Q: What surface does this nanobody cover on its target, a DUF1492 domain-containing protein?

Target sequence: MGRNQTKADMLLKELKAIKTNTIELEKDIEATRGSVLSSPQWNDMKVSGGIKQSQTDKNVAIIDRCDTQIEQIQKNLKRKSEILKMIYQLEDKEHQNVLLAGYVNCETFDDACDSLKMSKAKYFTIKRKAIEKLNILI

Starting nanobody: QVQLQESGGGLVQPGGSLRLSCAASGSISSFLSLGWYRQPPGKQREWVATIWISGRILYADSVKGRFAISRDNAKNTVYLQMNDLKPEDTAVYYCNAWNKGSDSWGQGTQVTVSS

The two are predicted to dock like this:
Amino acid sequence: MGRNQTKADMLLKELKAIKTNTIELEKDIEATRGSVLSSPQWNDMKVSGGIKQSQTDKNVAIIDRCDTQIEQIQKNLKRKSEILKMIYQLEDKEHQNVLLAGYVNCETFDDACDSLKMSKAKYFTIKRKAIEKLNILI
Amino acid sequence: QVQLQESGGGLVQPGGSLRLSCAASGSISSFLSLGWYRQPPGKQREWVATIWISGRILYADSVKGRFAISRDNAKNTVYLQMNDLKPEDTAVYYCNAWNKGSDSWGQGTQVTVSS
């Protein structure tokens, strides 16, 4: 059974959203770097007379295409760090581990249960308690 | 300027393993990505593997399941564990550290896979 959303619930949803957004940004940047760094330089060699200048030009092109994405990744990492500090304030280590497994380390709550070697019933009972405790601290 | 120095290359038989190391002259913890590229004989440089600042690891399809990238921030070192090596893995391997506006590259280490 679901319960009313609290500040802690919203914080944990944000943490999961940050993870997804960061992965997508990194994939997009990797594709851009791959296309720029792997591009044939045949015409550049014939016209410019140098391959070494193209390495600097490729770096500039990567920066121009990716600046906003890079800034967002940096903001995401800072925000993730802030949220993790709040989770680590929980007194009970089991509460910390349950939240980290569910919102950071694993893709699904089923995977989190498996990684902690814990039943679904036990996992969600501890998770509920952890969220209640977290909501008091924030 | 971080200086990068690769090591661990050499001659190995097909099916063998090598572990490459890339020692940095300074902290690697703040780079957006750390990675490995390779240049096979007579070919253009190609991407091999990247570890992002988020911790996400990406591999080229040709090395998935055989190669593993890792990092040790305390030692300022990036590693590439290469297993089940094939003749087509023969190349000079280059370490890369990237932050926006700057790529740092090592001078490379030769890996030769031949019987």
């Amino acid at each position: 059974m679901g319960r009313n959303q609290t500040k802690a619930d919203m914080l944990l949803k944000e943490l999961k959203a940050i993870k997804t957004n960061t992965i997508e940004l990194e994939k997009d940047i990797e594709a851009t770097r791959g296309s720029v760094l792997s591009s044939p330089q045949w015409n550049d060699m014939k016209v410019s007379g140098g391959i070494k200048q193209s390495q600097t030009d490729k770096n500039v092109a990567i920066i121009d295409r990716c600046d906003t994405q890079i800034e967002q990744i940096q903001k995401n990492l800072k925000r993730k760090s802030e949220i993790l500090k709040m989770i680590y304030q929980l007194e009970d280590k089991e509460h910390q581990n349950v939240l980290l497994a569910g919102y950071v380390n694993c893709e699904t709550f089923d995977d989190a249960c498996d990684s902690l070697k814990m039943s679904k019933a036990k996992y969600f009972t501890i998770k509920r308690k952890a969220i209640e405790k977290l909501n008091i601290l924030i | 300027q971080v200086q990068l120095q690769e090591s661990g290359g050499g001659l190995v038989q097909p099916g063998g393993s090598l572990r490459l190391s890339c020692a940095a002259s300074g902290s690697i913890s703040s780079f957006l990505s750390l990675g490995w590229y390779r240049q096979p004989p007579g070919k253009q440089r190609e991407w091999v593997a990247t570890i992002w600042i988020s911790g996400r690891i990406l591999y080229a399809d040709s090395v998935k399941g055989r190669f593993a990238i890792s990092r040790d921030n305390a030692k300022n070192t990036v590693y590439l564990q290469m297993n089940d090596l094939k003749p087509e893995d023969t190349a000079v391997y280059y370490c890369n550290a990237w932050n926006k506006g700057s790529d740092s590259w090592g001078q490379g280490t030769q890996v030769t896979v031949s019987s």

A: It covers a largely helical surface that mixes charged and hydrophobic side chains. Numbering is sequential along each chain, with no antibody scheme. All structures and outcomes here come from computed predictions, and none is measured.

Q: With the starting nanobody as the running best, what do W52Y and S54F do in CDR2?

A: W52 lies against target E26 and I29 and hydrogen-bonds to E30, while S54 hydrogen-bonds to target E26. The design is predicted to bind more weakly. It has no reliable pose, and either mutation could be responsible.

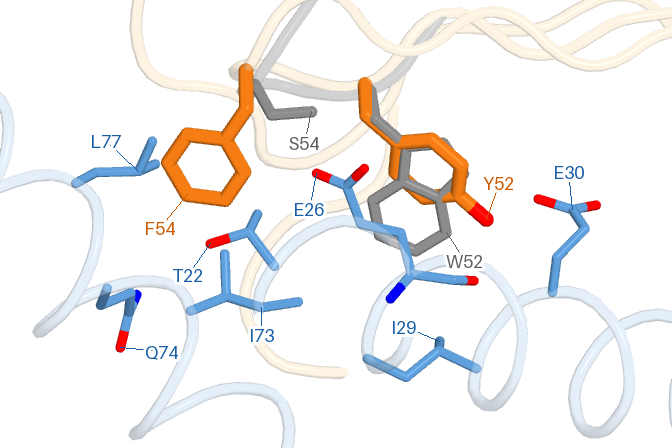
W52Y and S54F overlaid on the earlier pose near target E26, I29 and E30, with old side chains gray, new ones orange and target residues blue. Only one of the repeated predictions is pictured each time, with dashes for its possible hydrogen bonds; the text counts only contacts that most of the models share.

Q: What about W52F with W98F?

A: These replace W52 and CDR3's W98, which rests on target I29, R33, I62 and I70. Predicted affinity is lower. The placement is uncertain; smaller rings may cover too little surface, though the two effects cannot be separated.

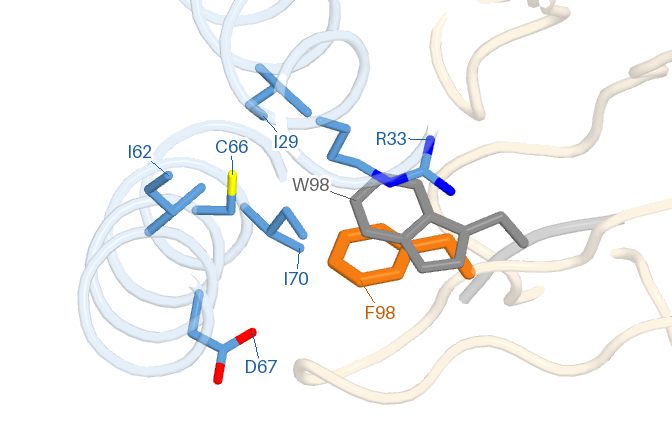
W98F near target I29, R33, I62 and I70.

Q: And S54N with G101D?

A: S54 bonds to target E26, and G101 in CDR3 grazes target I63. This pair is predicted to bind more weakly. No dependable structure emerges to show which mutation matters.

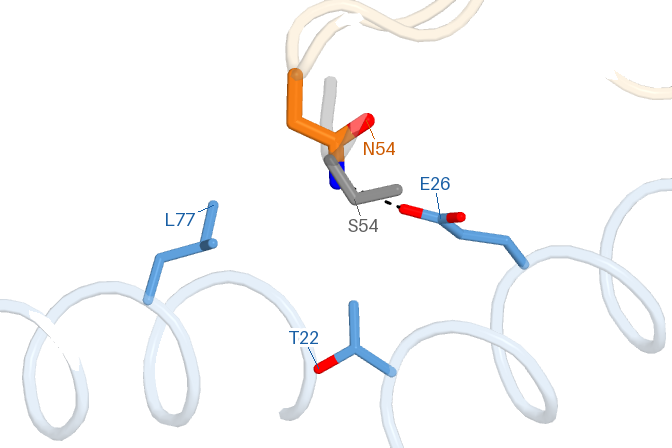
S54N near target T22, E26 and L77.

Q: How does S54K fare alone?

A: It replaces the hydroxyl that bonds to target E26, and predicted affinity is lower. The pose is unresolved. Lysine's charge could complement glutamate, but its length may not suit this spot.

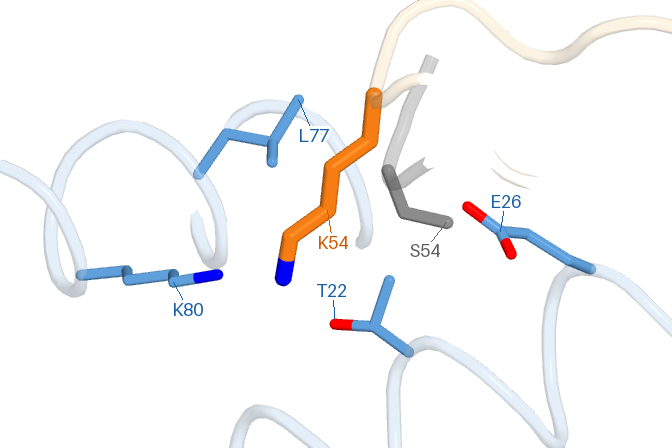
S54K near target E26, L77 and K80.

Q: What does I53A do?

A: I53, in CDR2, sits against target L77. With alanine, the nanobody is predicted to bind more weakly. Its position is uncertain, but a methyl group plausibly fails to replace that hydrophobic contact.

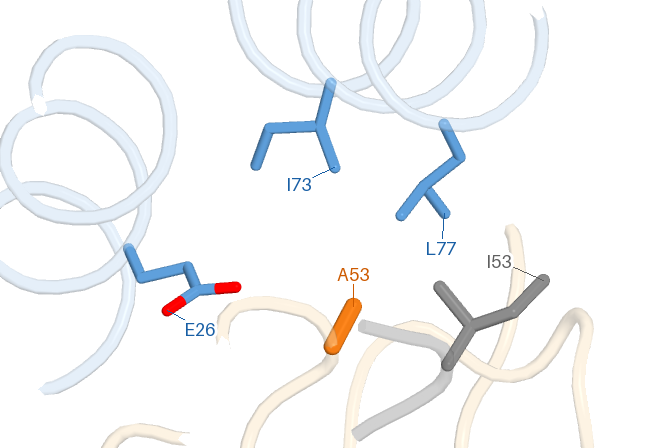
I53A near target I73 and L77.

Q: And L58N?

A: L58, in CDR2, only brushes target E30. The design is predicted to bind more tightly and becomes the running best. N58 hydrogen-bonds to E30, so an amide probably suits this acidic neighbor better. Binder R56 gains a salt bridge to target E26 and contact with K27, and binder S54's backbone bonds to E26. Meanwhile, framework Y37 loses its bond to target R33, and framework W47 leaves E30.

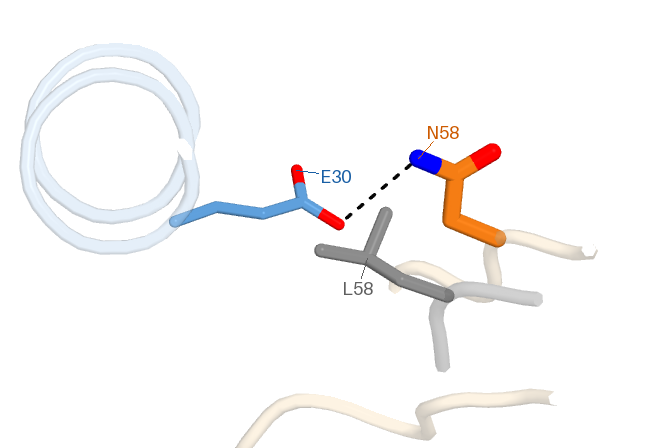
L58N beside target E30.

Q: What happens with I53H?

A: This swaps the isoleucine resting on target L77, and predicted affinity is much lower. No trustworthy pose results. Together with alanine, this polar ring suggests the site prefers a sizeable aliphatic side chain.

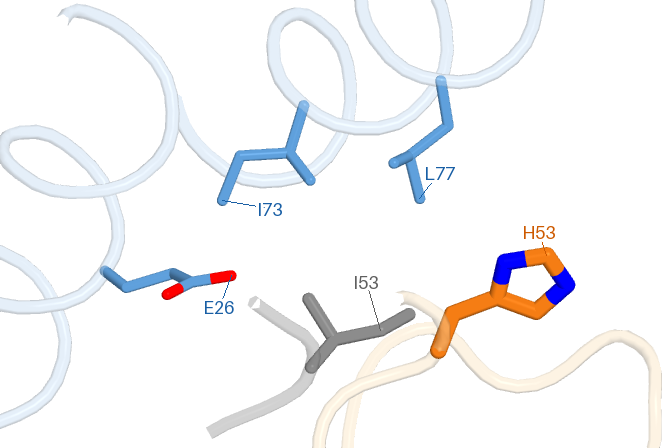
I53H near target E26, I73 and L77.

Q: How about L32W with R56G?

A: L32, in CDR1, now skims target I70 and I73. R56, in CDR2, contacts target I23 and K27 and forms salt bridges with E26 and E30. Predicted affinity is higher, making this the running best. In a shifted pose, W32 lies on target D67 and I70, while G56 hardly reaches E26. Binder W47 returns to E30, binder R45 bonds to target L37's backbone, and S54's backbone bond disappears. The larger ring may help, but neither mutation can claim the gain alone.

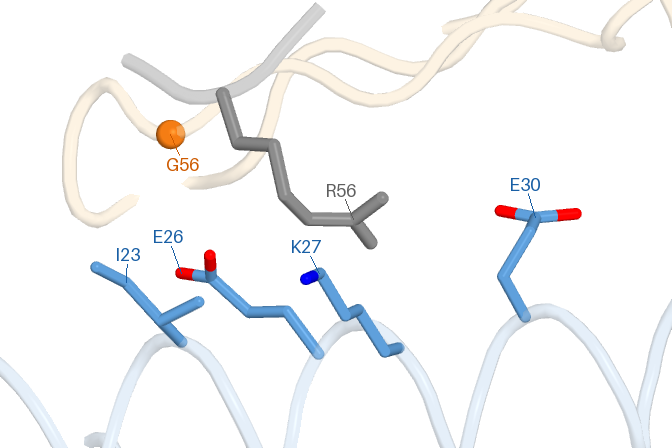
R56G near target I23, E26, K27 and E30.

Q: What does D103Y do?

A: D103, in CDR3, forms a salt bridge with target R33. The design is predicted to bind more tightly and takes over as the running best. The pose moves, placing Y103 on target I63, while binder N96 and W98 lose their R33 contacts. Covering hydrophobic surface apparently outweighs the salt bridge.

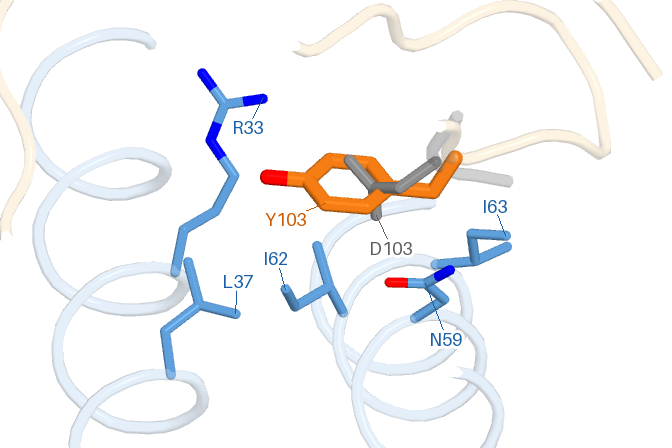
D103Y near target R33 and I63, with the old binder overlaid on the new pose.

Q: And Y103Q?

A: It removes the ring lying on target I63, and predicted affinity is far lower. The nanobody shifts, and Q103 merely grazes target R33 and L37. Binder N96 and W98 regain R33, but that seems a poor substitute for the aromatic contact.

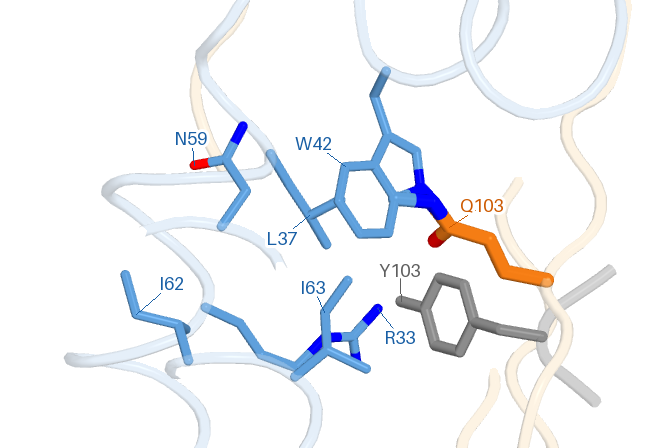
Y103Q near target R33, L37 and I63.

Q: What about S33I with G56T?

A: S33, in CDR1, hydrogen-bonds to target R33, and G56 has little contact with target E26. The pair is predicted to bind much more weakly. In an altered pose, I33 presses on target R33 and I70, T56 bonds to E26, and binder W98 adds target R33, L37 and I63. These gains do not explain the result; losing serine's bond or enlarging glycine might.

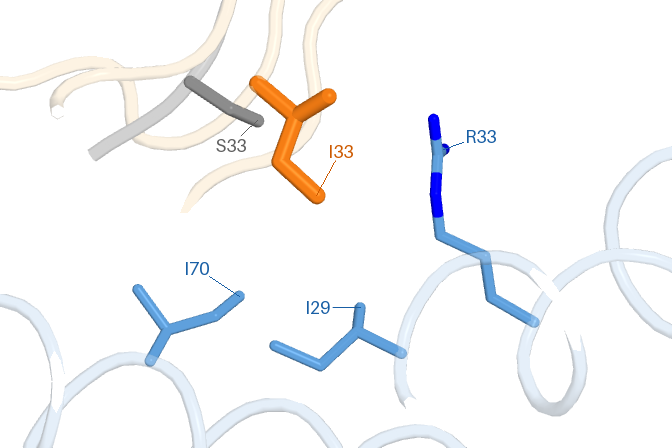
S33I near target I29, R33 and I70.

Q: How do T50V and N96G fare?

A: T50, in CDR2, hydrogen-bonds to target E30, while N96, in CDR3, now has no consistent partner. Predicted affinity is much lower, with no settled pose. Valine lacks threonine's hydroxyl and glycine could loosen the loop, so either may contribute.

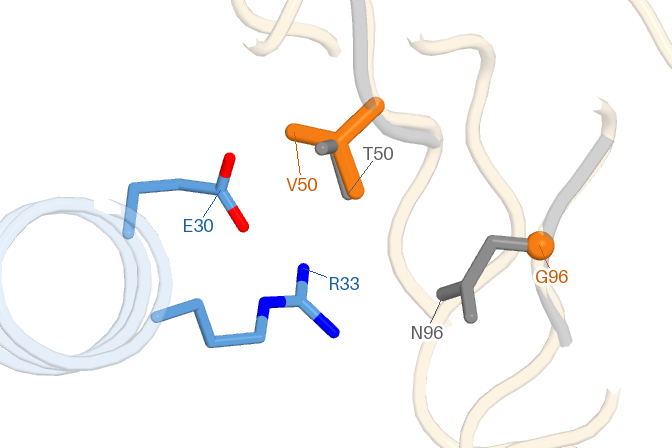
T50V and N96G overlaid on the earlier pose near target E30 and R33.

Q: And W52K with S54L?

A: W52 now spans target E26, I29, E30 and I70, while S54 bonds to E26 and touches target L77. This design is predicted to bind far more weakly. Its docking is uncertain, and the lost ring and the lost hydroxyl are both possible causes.

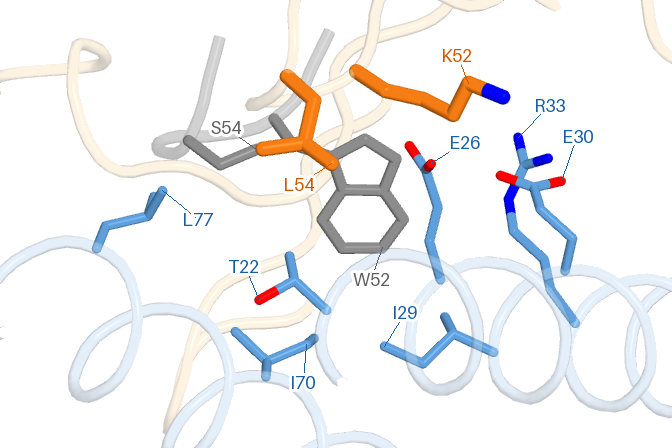
W52K and S54L near target E26, I29, E30 and L77.

Q: What does S33A do?

A: It deletes the hydroxyl that bonds to target R33, and predicted affinity is much lower. A33 scarcely reaches the arginine. Since alanine adds no bulk, the missing hydrogen bond is the likely cause.

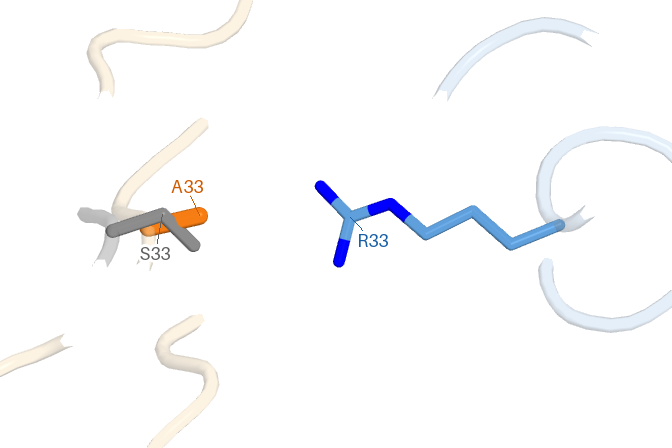
S33A beside target R33.

Q: What about W32L?

A: W32 now rests on target I70 and Q74. With the original leucine restored, the nanobody is predicted to bind much more weakly. No reliable pose remains, suggesting that this version of the interface depends on the broad ring.

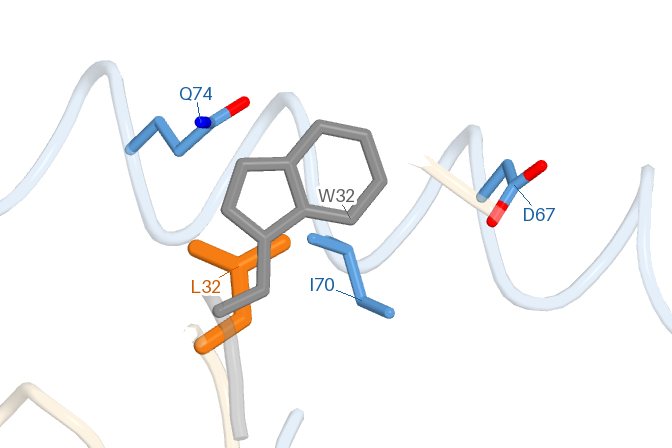
W32L near target D67, I70 and Q74.

Q: And G56T alone?

A: G56 only brushes target E26. Predicted affinity is far lower with threonine, and the pose is uncertain. The contacts offer no explanation, though the loop may need glycine's backbone freedom.

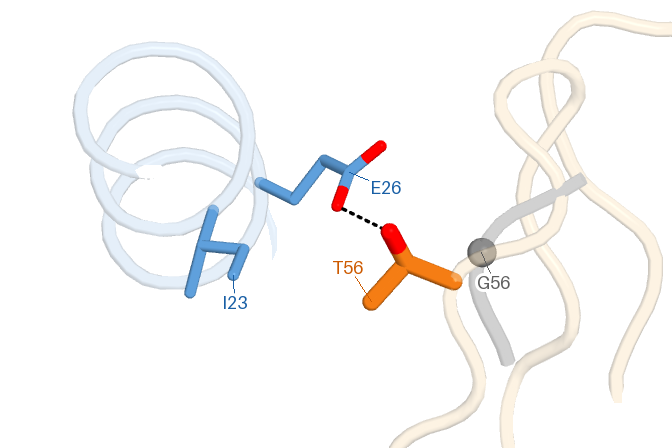
G56T near target I23 and E26.

Q: How does W98L fare?

A: W98 now covers target I29, C66 and I70. The design is predicted to bind far more weakly and cannot be placed reliably. Leucine is hydrophobic too, but is probably too small to span that patch.

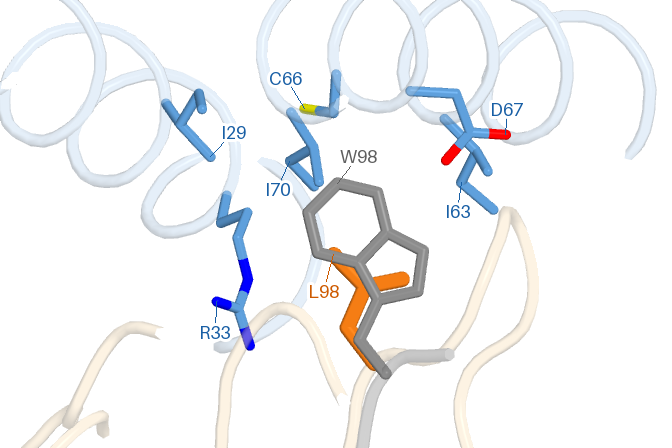
W98L near target I29, C66 and I70.

Q: What happens with S54Y?

A: S54 bonds to target E26 and touches L77. Predicted affinity is much lower. Y54 still bonds to E26 and lies against target E26, I73 and L77, but the pose shifts, bringing binder W98 onto target R33. The contacts alone do not explain the loss; the bulk may displace the nanobody from a better fit.

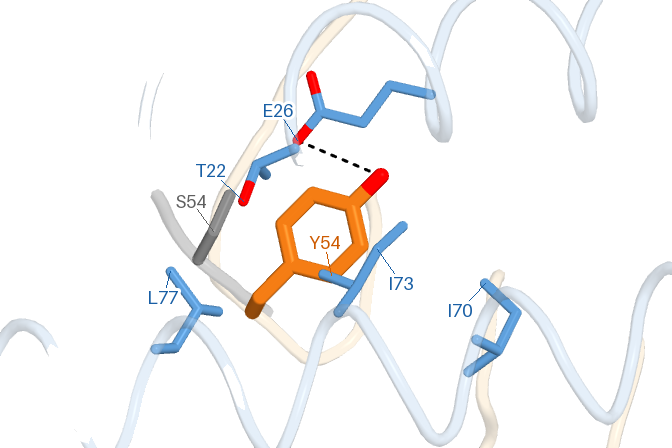
S54Y near target E26, I73 and L77.

Q: Which design is best overall?

A: The one carrying L32W, R56G, L58N and D103Y. It has a confidently modelled interface and is predicted to bind much more tightly than the start.

Final nanobody: QVQLQESGGGLVQPGGSLRLSCAASGSISSFWSLGWYRQPPGKQREWVATIWISGGINYADSVKGRFAISRDNAKNTVYLQMNDLKPEDTAVYYCNAWNKGSYSWGQGTQVTVSS

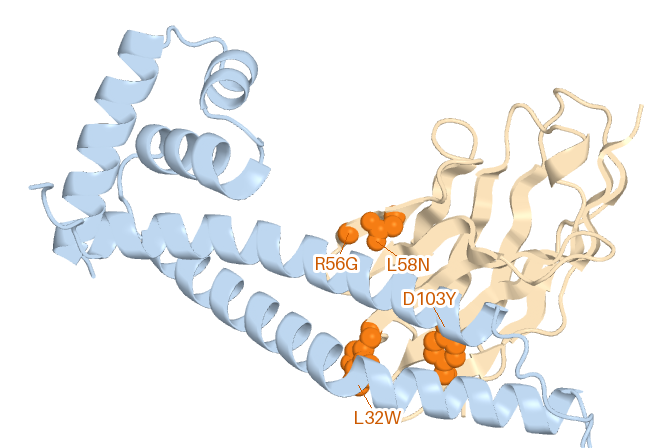
The final complex, with the target pale blue, the binder pale orange and side chains that differ from the start as orange spheres.

Q: What does this target want from a binder?

A: The predictions favor large aromatics over its hydrophobic helical surface: binder W32 on target I70 and Q74, W98 on I29, C66 and I70, and Y103 on I63. Binder W52 also spans target E26, I29, E30 and I70, though it is only ever changed in pairs. Binder I53 supplies an aliphatic contact with target L77, and framework Y37 and W105 rest on target L37.

Charged target residues appear best met by small hydroxyl side chains: binder S33 for R33, S54 for E26 and, less certainly, T50 for E30. The predictions also favor binder N58 over leucine, although its bond to E30 is absent from the final model, and G56 over threonine. They argue against shrinking the aromatics, enlarging binder S54, or giving up Y103's ring for a salt bridge to target R33.